# Designing a nanobody against a phosphopantetheine-binding protein

A tyrosine stands out at this site, the lone aromatic side chain on a surface of short helices and loops. It belongs to our target, a phosphopantetheine-binding protein from Micromonosporaceae, possibly shown as just one domain. The binder is a nanobody. All structures and outcomes here are computer predictions and may not reflect real binding.

Target sequence: MSHWIESLFTGLLPEATIAAAVADYPAYRDVDLAELGLESLATMQIAIRMTELFNYEIDYEAFTIGALQTLGGIERQLGLALTEV

Starting nanobody: QVQLQESGGGLVQAGGSLRLSCKASGIILSNYIVTWYRQAPGKERELVALIYRSGLVYTVDSVKGRFTISRDNVQNTVYLEMNNLKPEDTAVYYCNAERSSGSPDYWGQGTQVTVSS

In silico complex, binder last:
């Protein structure tokens, strides 16, 4: 069973970083994903995975790349999808 | 040609200390995420600690408070300071340098750490 960080970031962040972020999320939540090893072009792949894996609905009028700069930002975007029952 | 060379391993009694070094040539380590792994006989390689380009560090719980990762940008070297060593820390220790997932990463050949009781 994959953690949401593993599901979104496998192949896009270093495996050691994924493991560390799952294990110590508070330390990683607000760190810029580029610092963690995310290539700038991978941001669109993350958005696509969010829609495909978590039923995330992109509002293109309100969407900004800045919302996806940190794990905390992505968690907030996914919160509606992850909290739906 | 990129080369990572670990050094500083050896035999030490439990409670002792060692400092491992990972010296690089062909790349500048401060542009990389540098990770120490270890592998004991018969076990999978496991993460020990890592340092990001900004200097942010992470250390796994099993060694937290005993091991410290650091970087010297002038010497192009990353260190693993190991204190209060236990027999369970016996392993070959490897350093890895990686810019991002999907980019080539680089590995050292490893240095043996043996902790006797």
């Amino acid at each position: 069973m994959s953690h949401w960080i593993e599901s979104l970031f496998t192949g896009l962040l270093p495996e050691a970083t994924i493991a560390a972020a799952v294990a110590d999320y508070p330390a990683y939540r607000d760190v810029d994903l580029a610092e963690l090893g995310l290539e700038s072009l991978a941001t669109m792949q993350i958005a696509i995975r969010m829609t495909e894996l978590f039923n995330y609905e992109i509002d293109y009028e309100a969407f900004t790349i800045g919302a996806l700069q940190t794990l905390g930002g992505i968690e907030r975007q996914l919160g509606l999808a992850l909290t739906e029952v | 040609q990129v080369q990572l060379q670990e050094s500083g391993g050896g035999l030490v009694q439990a409670g002792g200390s060692l400092r491992l070094s990972c010296k690089a040539s062909g790349i500048i380590l401060s542009n990389y995420i540098v990770t120490w792994y270890r592998q004991a006989p018969g076990k999978e390689r496991e993460l020990v600690a890592l340092i990001y380009r900004s200097g942010l560090v992470y250390t796994v719980d099993s060694v937290k408070g005993r091991f410290t990762i650091s970087r010297d940008n002038v010497q192009n070297t990353v260190y693993l300071e190991m204190n209060n060593l236990k027999p369970e820390d016996t392993a070959v220790y490897y350093c890895n340098a990686e810019r991002s997932s999907g980019s080539p990463d680089y590995w050292g050949q490893g240095t043996q750490v043996t902790v006797s009781s």

Numbering runs sequentially along each chain, without an antibody numbering scheme. Every replacement is in the binder, and each variant is built on and compared with the running best, initially the starting design.

## CDR2 and the target's Tyr28

With phenylalanine in place of Tyr52, in CDR2, is binding up, down or flat?

Result: Predicted binding is sharply down. Tyr52 rests against the target's Thr17, Tyr28 and Leu36 and hydrogen-bonds to Thr17 and Tyr28. Phenylalanine lacks only the hydroxyl, yet the complex can no longer be modelled reliably, suggesting that those bonds anchor it.

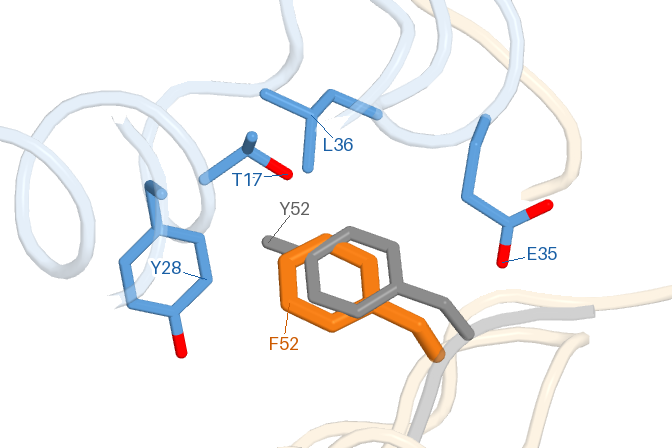
Phenylalanine in place of Tyr52 near target Thr17, Tyr28 and Leu36, with the old side chain gray, the new one orange and target residues blue. Each close-up shows one of several predicted models, with close polar atoms joined by dashes; the description keeps to bonds found in a majority of the models.

Does arginine in place of Tyr52, with glycine in place of Ser101 in CDR3, help or harm?

Result: It is predicted to harm greatly. Ser101 hydrogen-bonds to the target's Gly11 backbone and lies against Leu12, Leu13 and Pro14. Glycine removes that side chain, while arginine brings charge to a partly hydrophobic spot. No dependable arrangement emerges, and either could be responsible.

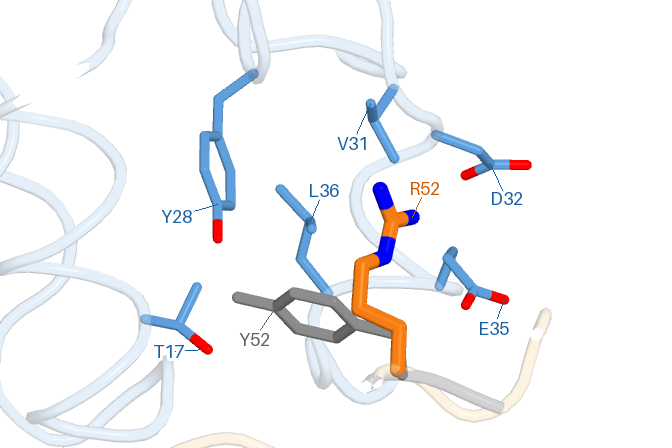
Arginine in place of Tyr52, laid onto the earlier pose, near target Thr17, Tyr28 and Leu36.

Does alanine in place of Tyr52, with aspartate in place of Ser101, compromise recognition?

Result: Yes, severely, in the prediction. The nanobody's position becomes uncertain. Alanine cannot fill the ring's space, and aspartate may be unwelcome beside the target's leucines.

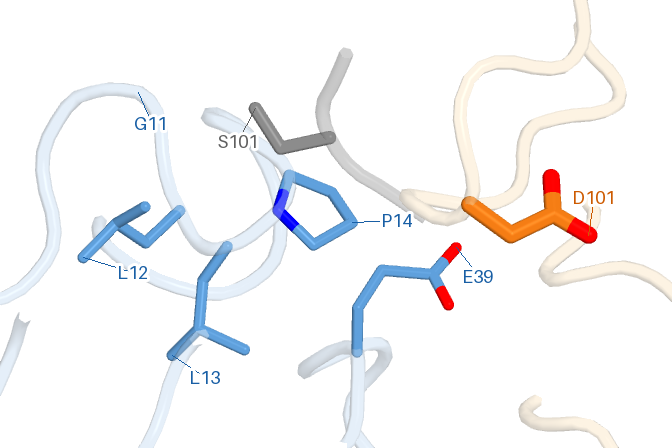
Aspartate in place of Ser101, laid onto the earlier pose, near target Gly11 to Pro14.

How would binding shift with leucine in place of Tyr52, phenylalanine in place of Leu56 in CDR2, and asparagine in place of Ser101?

Result: It is expected to weaken greatly. Leu56 only grazes the target's Val31, and the variant yields no trustworthy complex. Leucine's inability to make Tyr52's hydrogen bonds is one plausible cause among the three changes.

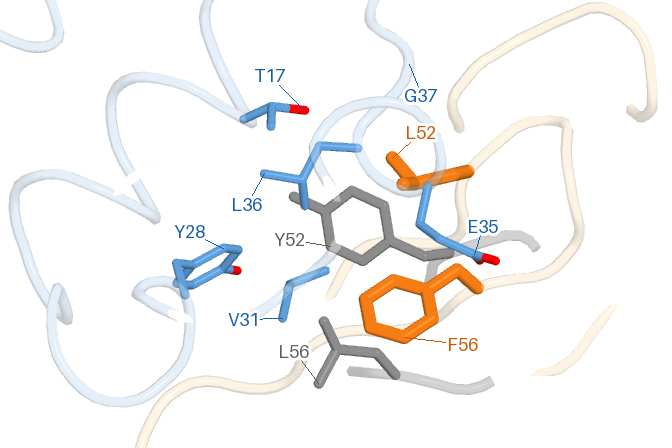
Leucine in place of Tyr52 and phenylalanine in place of Leu56, near target Thr17, Tyr28 and Val31.

## The Gly37 loop and the helical face

With arginine in place of Ser100, in CDR3, would the binder hold on more firmly?

Result: No, the predicted hold is less firm. Both residues contact the target's Gly37 and Glu39, and arginine turns serine's hydrogen bond with Glu39 into a salt bridge. However, the binder's Arg53 loses a hydrogen bond to the target's Glu35 backbone. The new charge pair apparently does not repay the disturbance.

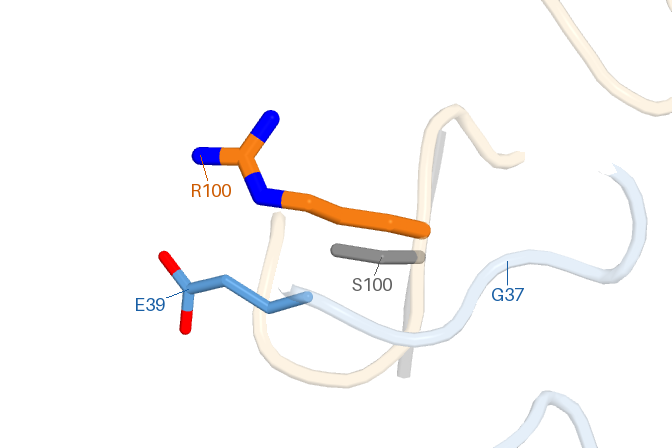
Arginine in place of Ser100, near target Gly37 and Glu39.

With threonine in place of Tyr58, in CDR2, is binding up, down or flat?

Result: Far down, by prediction. Tyr58 lies across the target's Ala20, Ala23, Asp24 and Tyr28. Threonine is probably too short to cover this helical surface, and the binder finds no convincing placement.

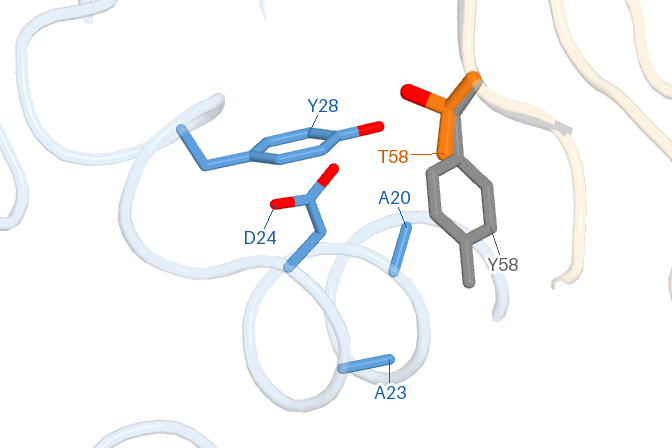
Threonine in place of Tyr58, laid onto the earlier pose, near target Ala20, Ala23, Asp24 and Tyr28.

Does tryptophan in place of Tyr52, with valine in place of Tyr58, help or harm?

Result: The predicted harm is large. Both contacts with the target's Tyr28 are altered, and the modelled complex is unreliable. Tryptophan may crowd the spot while valine covers too little, but their effects cannot be separated.

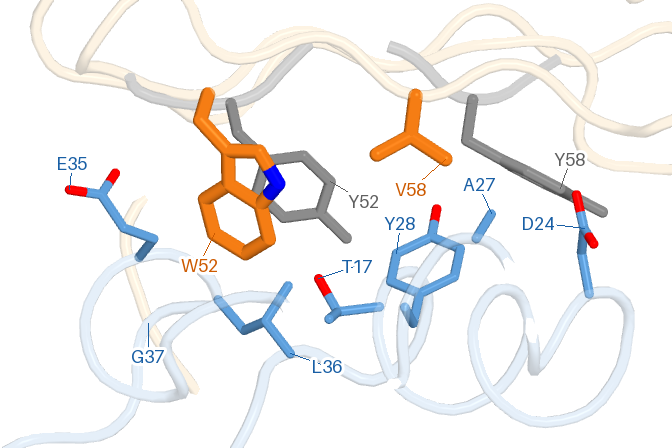
Tryptophan in place of Tyr52 and valine in place of Tyr58, near target Thr17, Asp24 and Tyr28.

Does methionine in place of both Tyr58 and Ser101 compromise recognition?

Result: Yes, predicted recognition suffers badly. Again no clear binding arrangement appears. Methionine offers neither a flat ring for the target's helix nor serine's compactness beside Leu12, and either mismatch might matter.

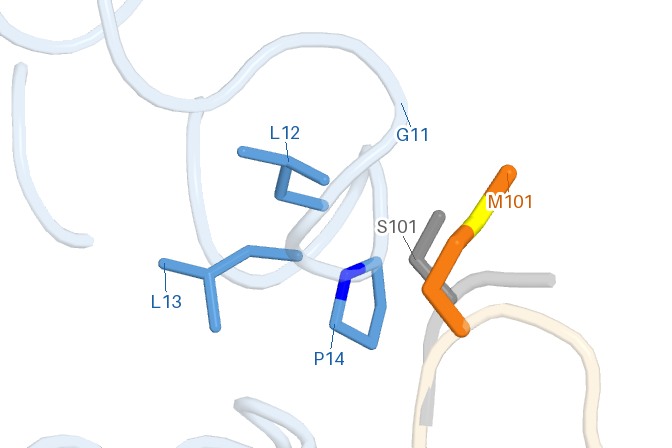
Methionine in place of Ser101, near target Gly11 to Pro14.

How would binding shift with glutamine in place of Ser100?

Result: It is expected to strengthen greatly, and this variant becomes the running best. Glutamine stays against the target's Gly37 but leaves Glu39 and hydrogen-bonds to Ser40. Its longer, neutral side chain seems to reach a partner that serine cannot.

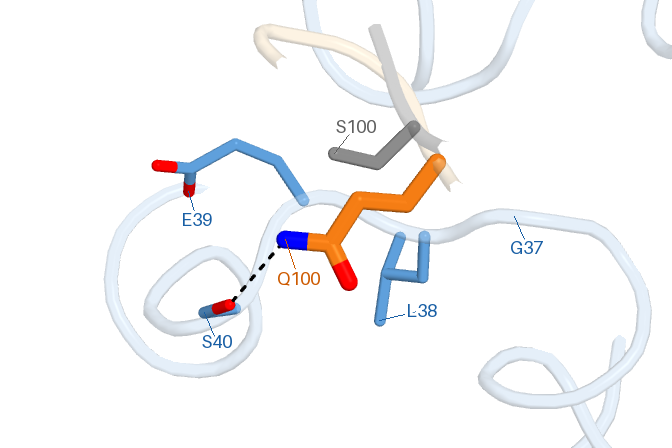
Glutamine in place of Ser100, near target Gly37, Glu39 and Ser40.

With methionine in place of Leu50, in CDR2, and asparagine in place of Gln100, would the hold be firmer?

Result: No, it is modelled as less firm. Methionine keeps leucine's contact with the target's Ala16 and adds Thr17. Asparagine, a carbon shorter than glutamine, loses Ser40 and settles against Gly37 and Glu39. Shorter reach may explain the decline, though methionine could contribute.

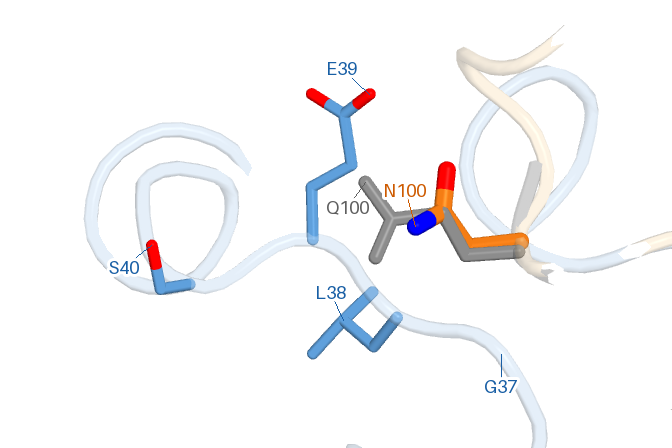
Asparagine in place of Gln100, near target Gly37, Glu39 and Ser40.

## CDR1 and its neighbours

With threonine in place of Val34, in CDR1, is binding up, down or flat?

Result: Steeply down, in the prediction. Neither residue steadily touches the target, yet the interface shifts. The binder's Leu47 leaves Ala16, Tyr58 leaves Ala23, and Gln100 loses its bond to Ser40, while contacts form with the target's Val31, Glu39 and Leu13 backbone. Perhaps valine supports the binding loops in a way polar threonine cannot.

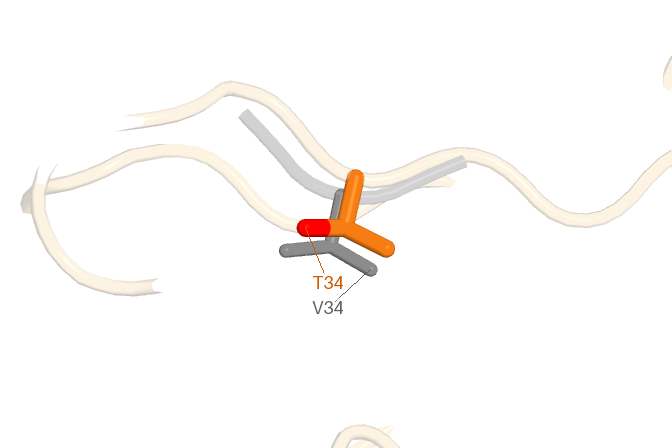
Threonine in place of Val34, with no target residue close enough to be drawn.

Do proline in place of Ile33 in CDR1, arginine in place of Tyr52 and glutamine in place of Leu56 help or harm?

Result: Together they are predicted to harm greatly. Ile33 and Leu56 lightly brush the target around Leu36, and the variant cannot be placed with confidence. Proline may distort CDR1, although losing Tyr52 could be enough.

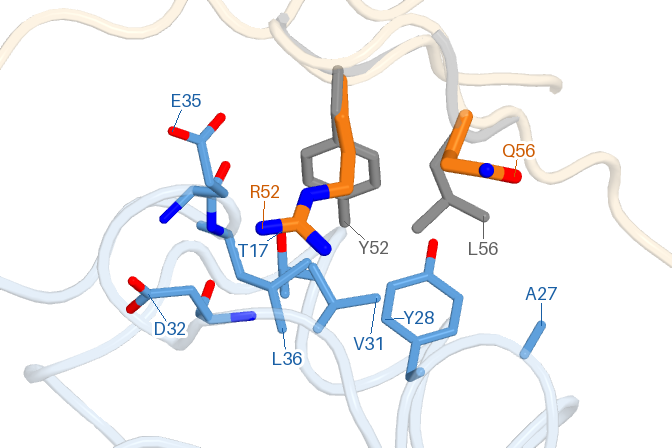
Arginine in place of Tyr52 and glutamine in place of Leu56, laid onto the earlier pose, near target Tyr28, Val31 and Leu36.

## Across CDR2 and CDR3

Does phenylalanine in place of Tyr58, with alanine in place of Ser101, compromise recognition?

Result: No, predicted recognition improves, and both replacements join the running best. Phenylalanine keeps all of tyrosine's helical contacts, suggesting that the ring is what counts here. Alanine gives up the target's Gly11 and Pro14 but retains Leu12, Leu13 and a backbone-to-backbone hydrogen bond with Gly37. Less polar side chains may suit both spots, but neither can claim the gain alone.

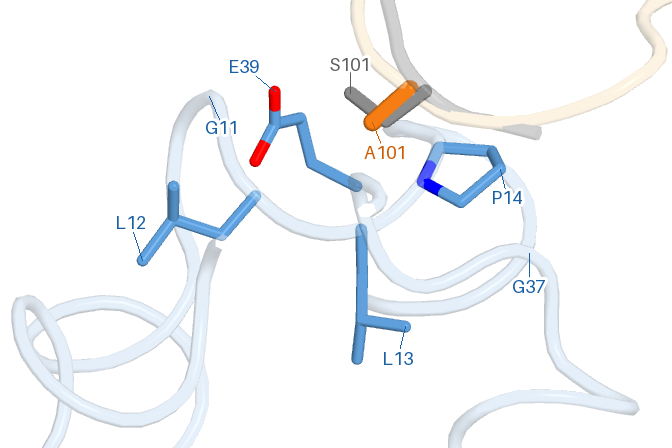
Alanine in place of Ser101, near target Leu12, Leu13 and Gly37.

How would binding shift with serine in place of Gln100 and tryptophan in place of Gly102, in CDR3?

Result: It is expected to stay about the same, so the running best stands. Serine trades the target's Ser40 for Glu39. Where glycine makes no steady contact, tryptophan hydrogen-bonds to the Gly11 backbone and meets Leu12, Glu39, Leu41 and Ala42. The binder's Ala101 gains Pro14 but loses its Gly37 bond. Gains and losses may cancel.

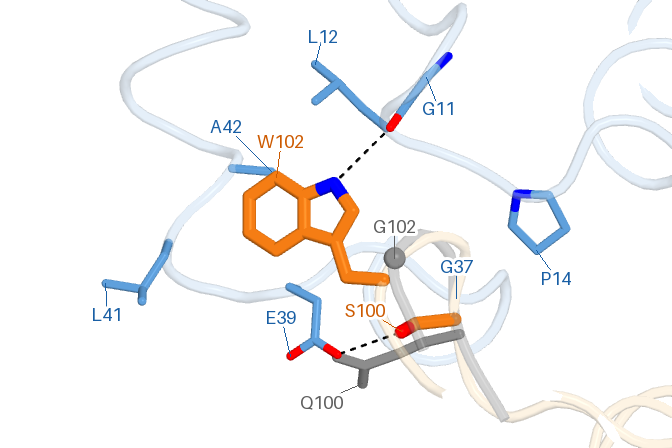
Serine in place of Gln100 and tryptophan in place of Gly102, near target Gly11, Leu12, Glu39, Leu41 and Ala42.

With isoleucine in place of Leu50 and arginine in place of Ser54, both in CDR2, plus lysine in place of Arg99 in CDR3, would the hold be firmer?

Result: Yes, it is predicted to be firmer, and all three enter the running best. Isoleucine still meets the target's Ala16, and lysine, like arginine, just skims Gly37. Arg54 keeps the backbone hydrogen bond to the target's Glu35 and replaces serine's side-chain bond with packing. Positive charge may suit that glutamate, but the contacts do not single out a cause.

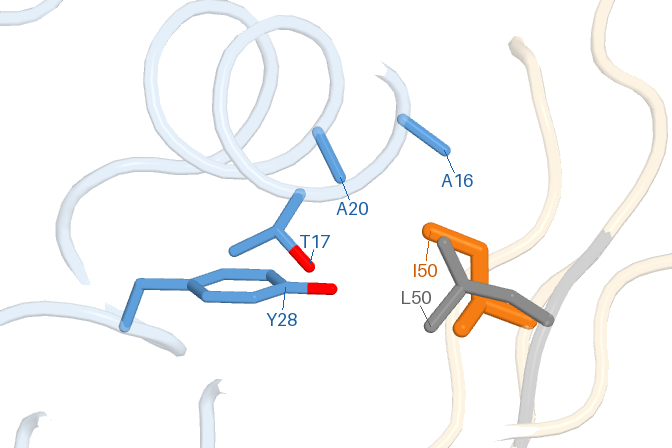
Isoleucine in place of Leu50, near target Ala16, Thr17, Ala20 and Tyr28.

With phenylalanine in place of Leu56, this time alone, is binding up, down or flat?

Result: Predicted binding is down. Leu56 now rests on the target's Tyr28. Phenylalanine adds Ala27 and Val31, while the binder's Lys64 gains a salt bridge with Asp24 and Gln100 touches Glu39. But Arg53 loses its salt bridge and a backbone hydrogen bond with Glu35, and Phe58 leaves Ala23. The larger ring seems to displace more valuable contacts.

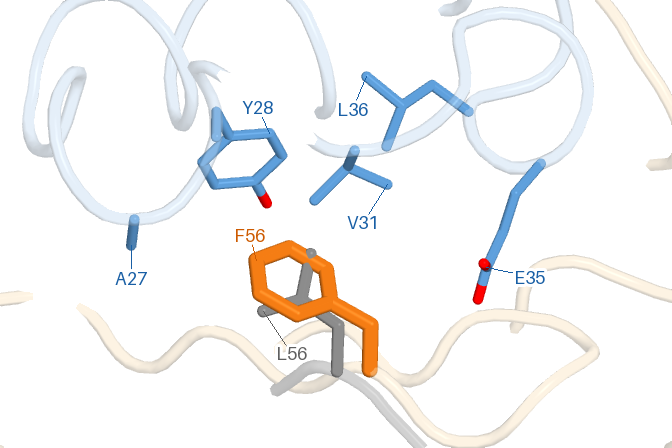
Phenylalanine in place of Leu56, near target Ala27, Tyr28 and Val31.

## What the target asks of a binder

The overall best carries Ile50, Arg54, Phe58, Lys99, Gln100 and Ala101. Its interface is modelled with confidence, and its predicted binding is far better than the starting design's.

Final nanobody: QVQLQESGGGLVQAGGSLRLSCKASGIILSNYIVTWYRQAPGKERELVAIIYRRGLVFTVDSVKGRFTISRDNVQNTVYLEMNNLKPEDTAVYYCNAEKQAGSPDYWGQGTQVTVSS

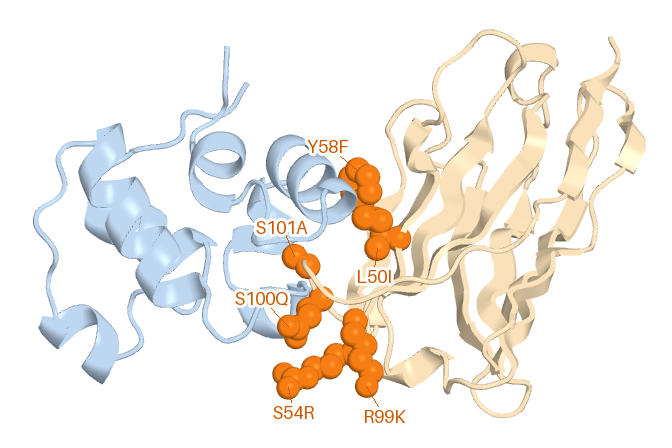
The final complex, with the target pale blue, the binder pale orange and side chains that differ from the start as orange spheres.

The predictions favor two aromatic residues against the target's Tyr28: tyrosine at binder position 52, with its hydroxyl, and a ring at 58, where the hydroxyl appears dispensable. Around them, the binder's Leu47 and Ile50 cover Ala16, Ile33 meets Leu36, and Arg53 and Arg54 engage Glu35.

In CDR3, Glu98 rests on the target's Pro14, and the predictions favor a small residue at 101 and glutamine at 100. Glutamine's bond to Ser40 is absent from the final model, so that explanation for its benefit remains tentative.

The predictions argue against replacing Tyr52, removing the ring at 58, or placing threonine at 34, phenylalanine at 56 or arginine at 100. On this target, an added contact seems worth little if it unsettles those already in place.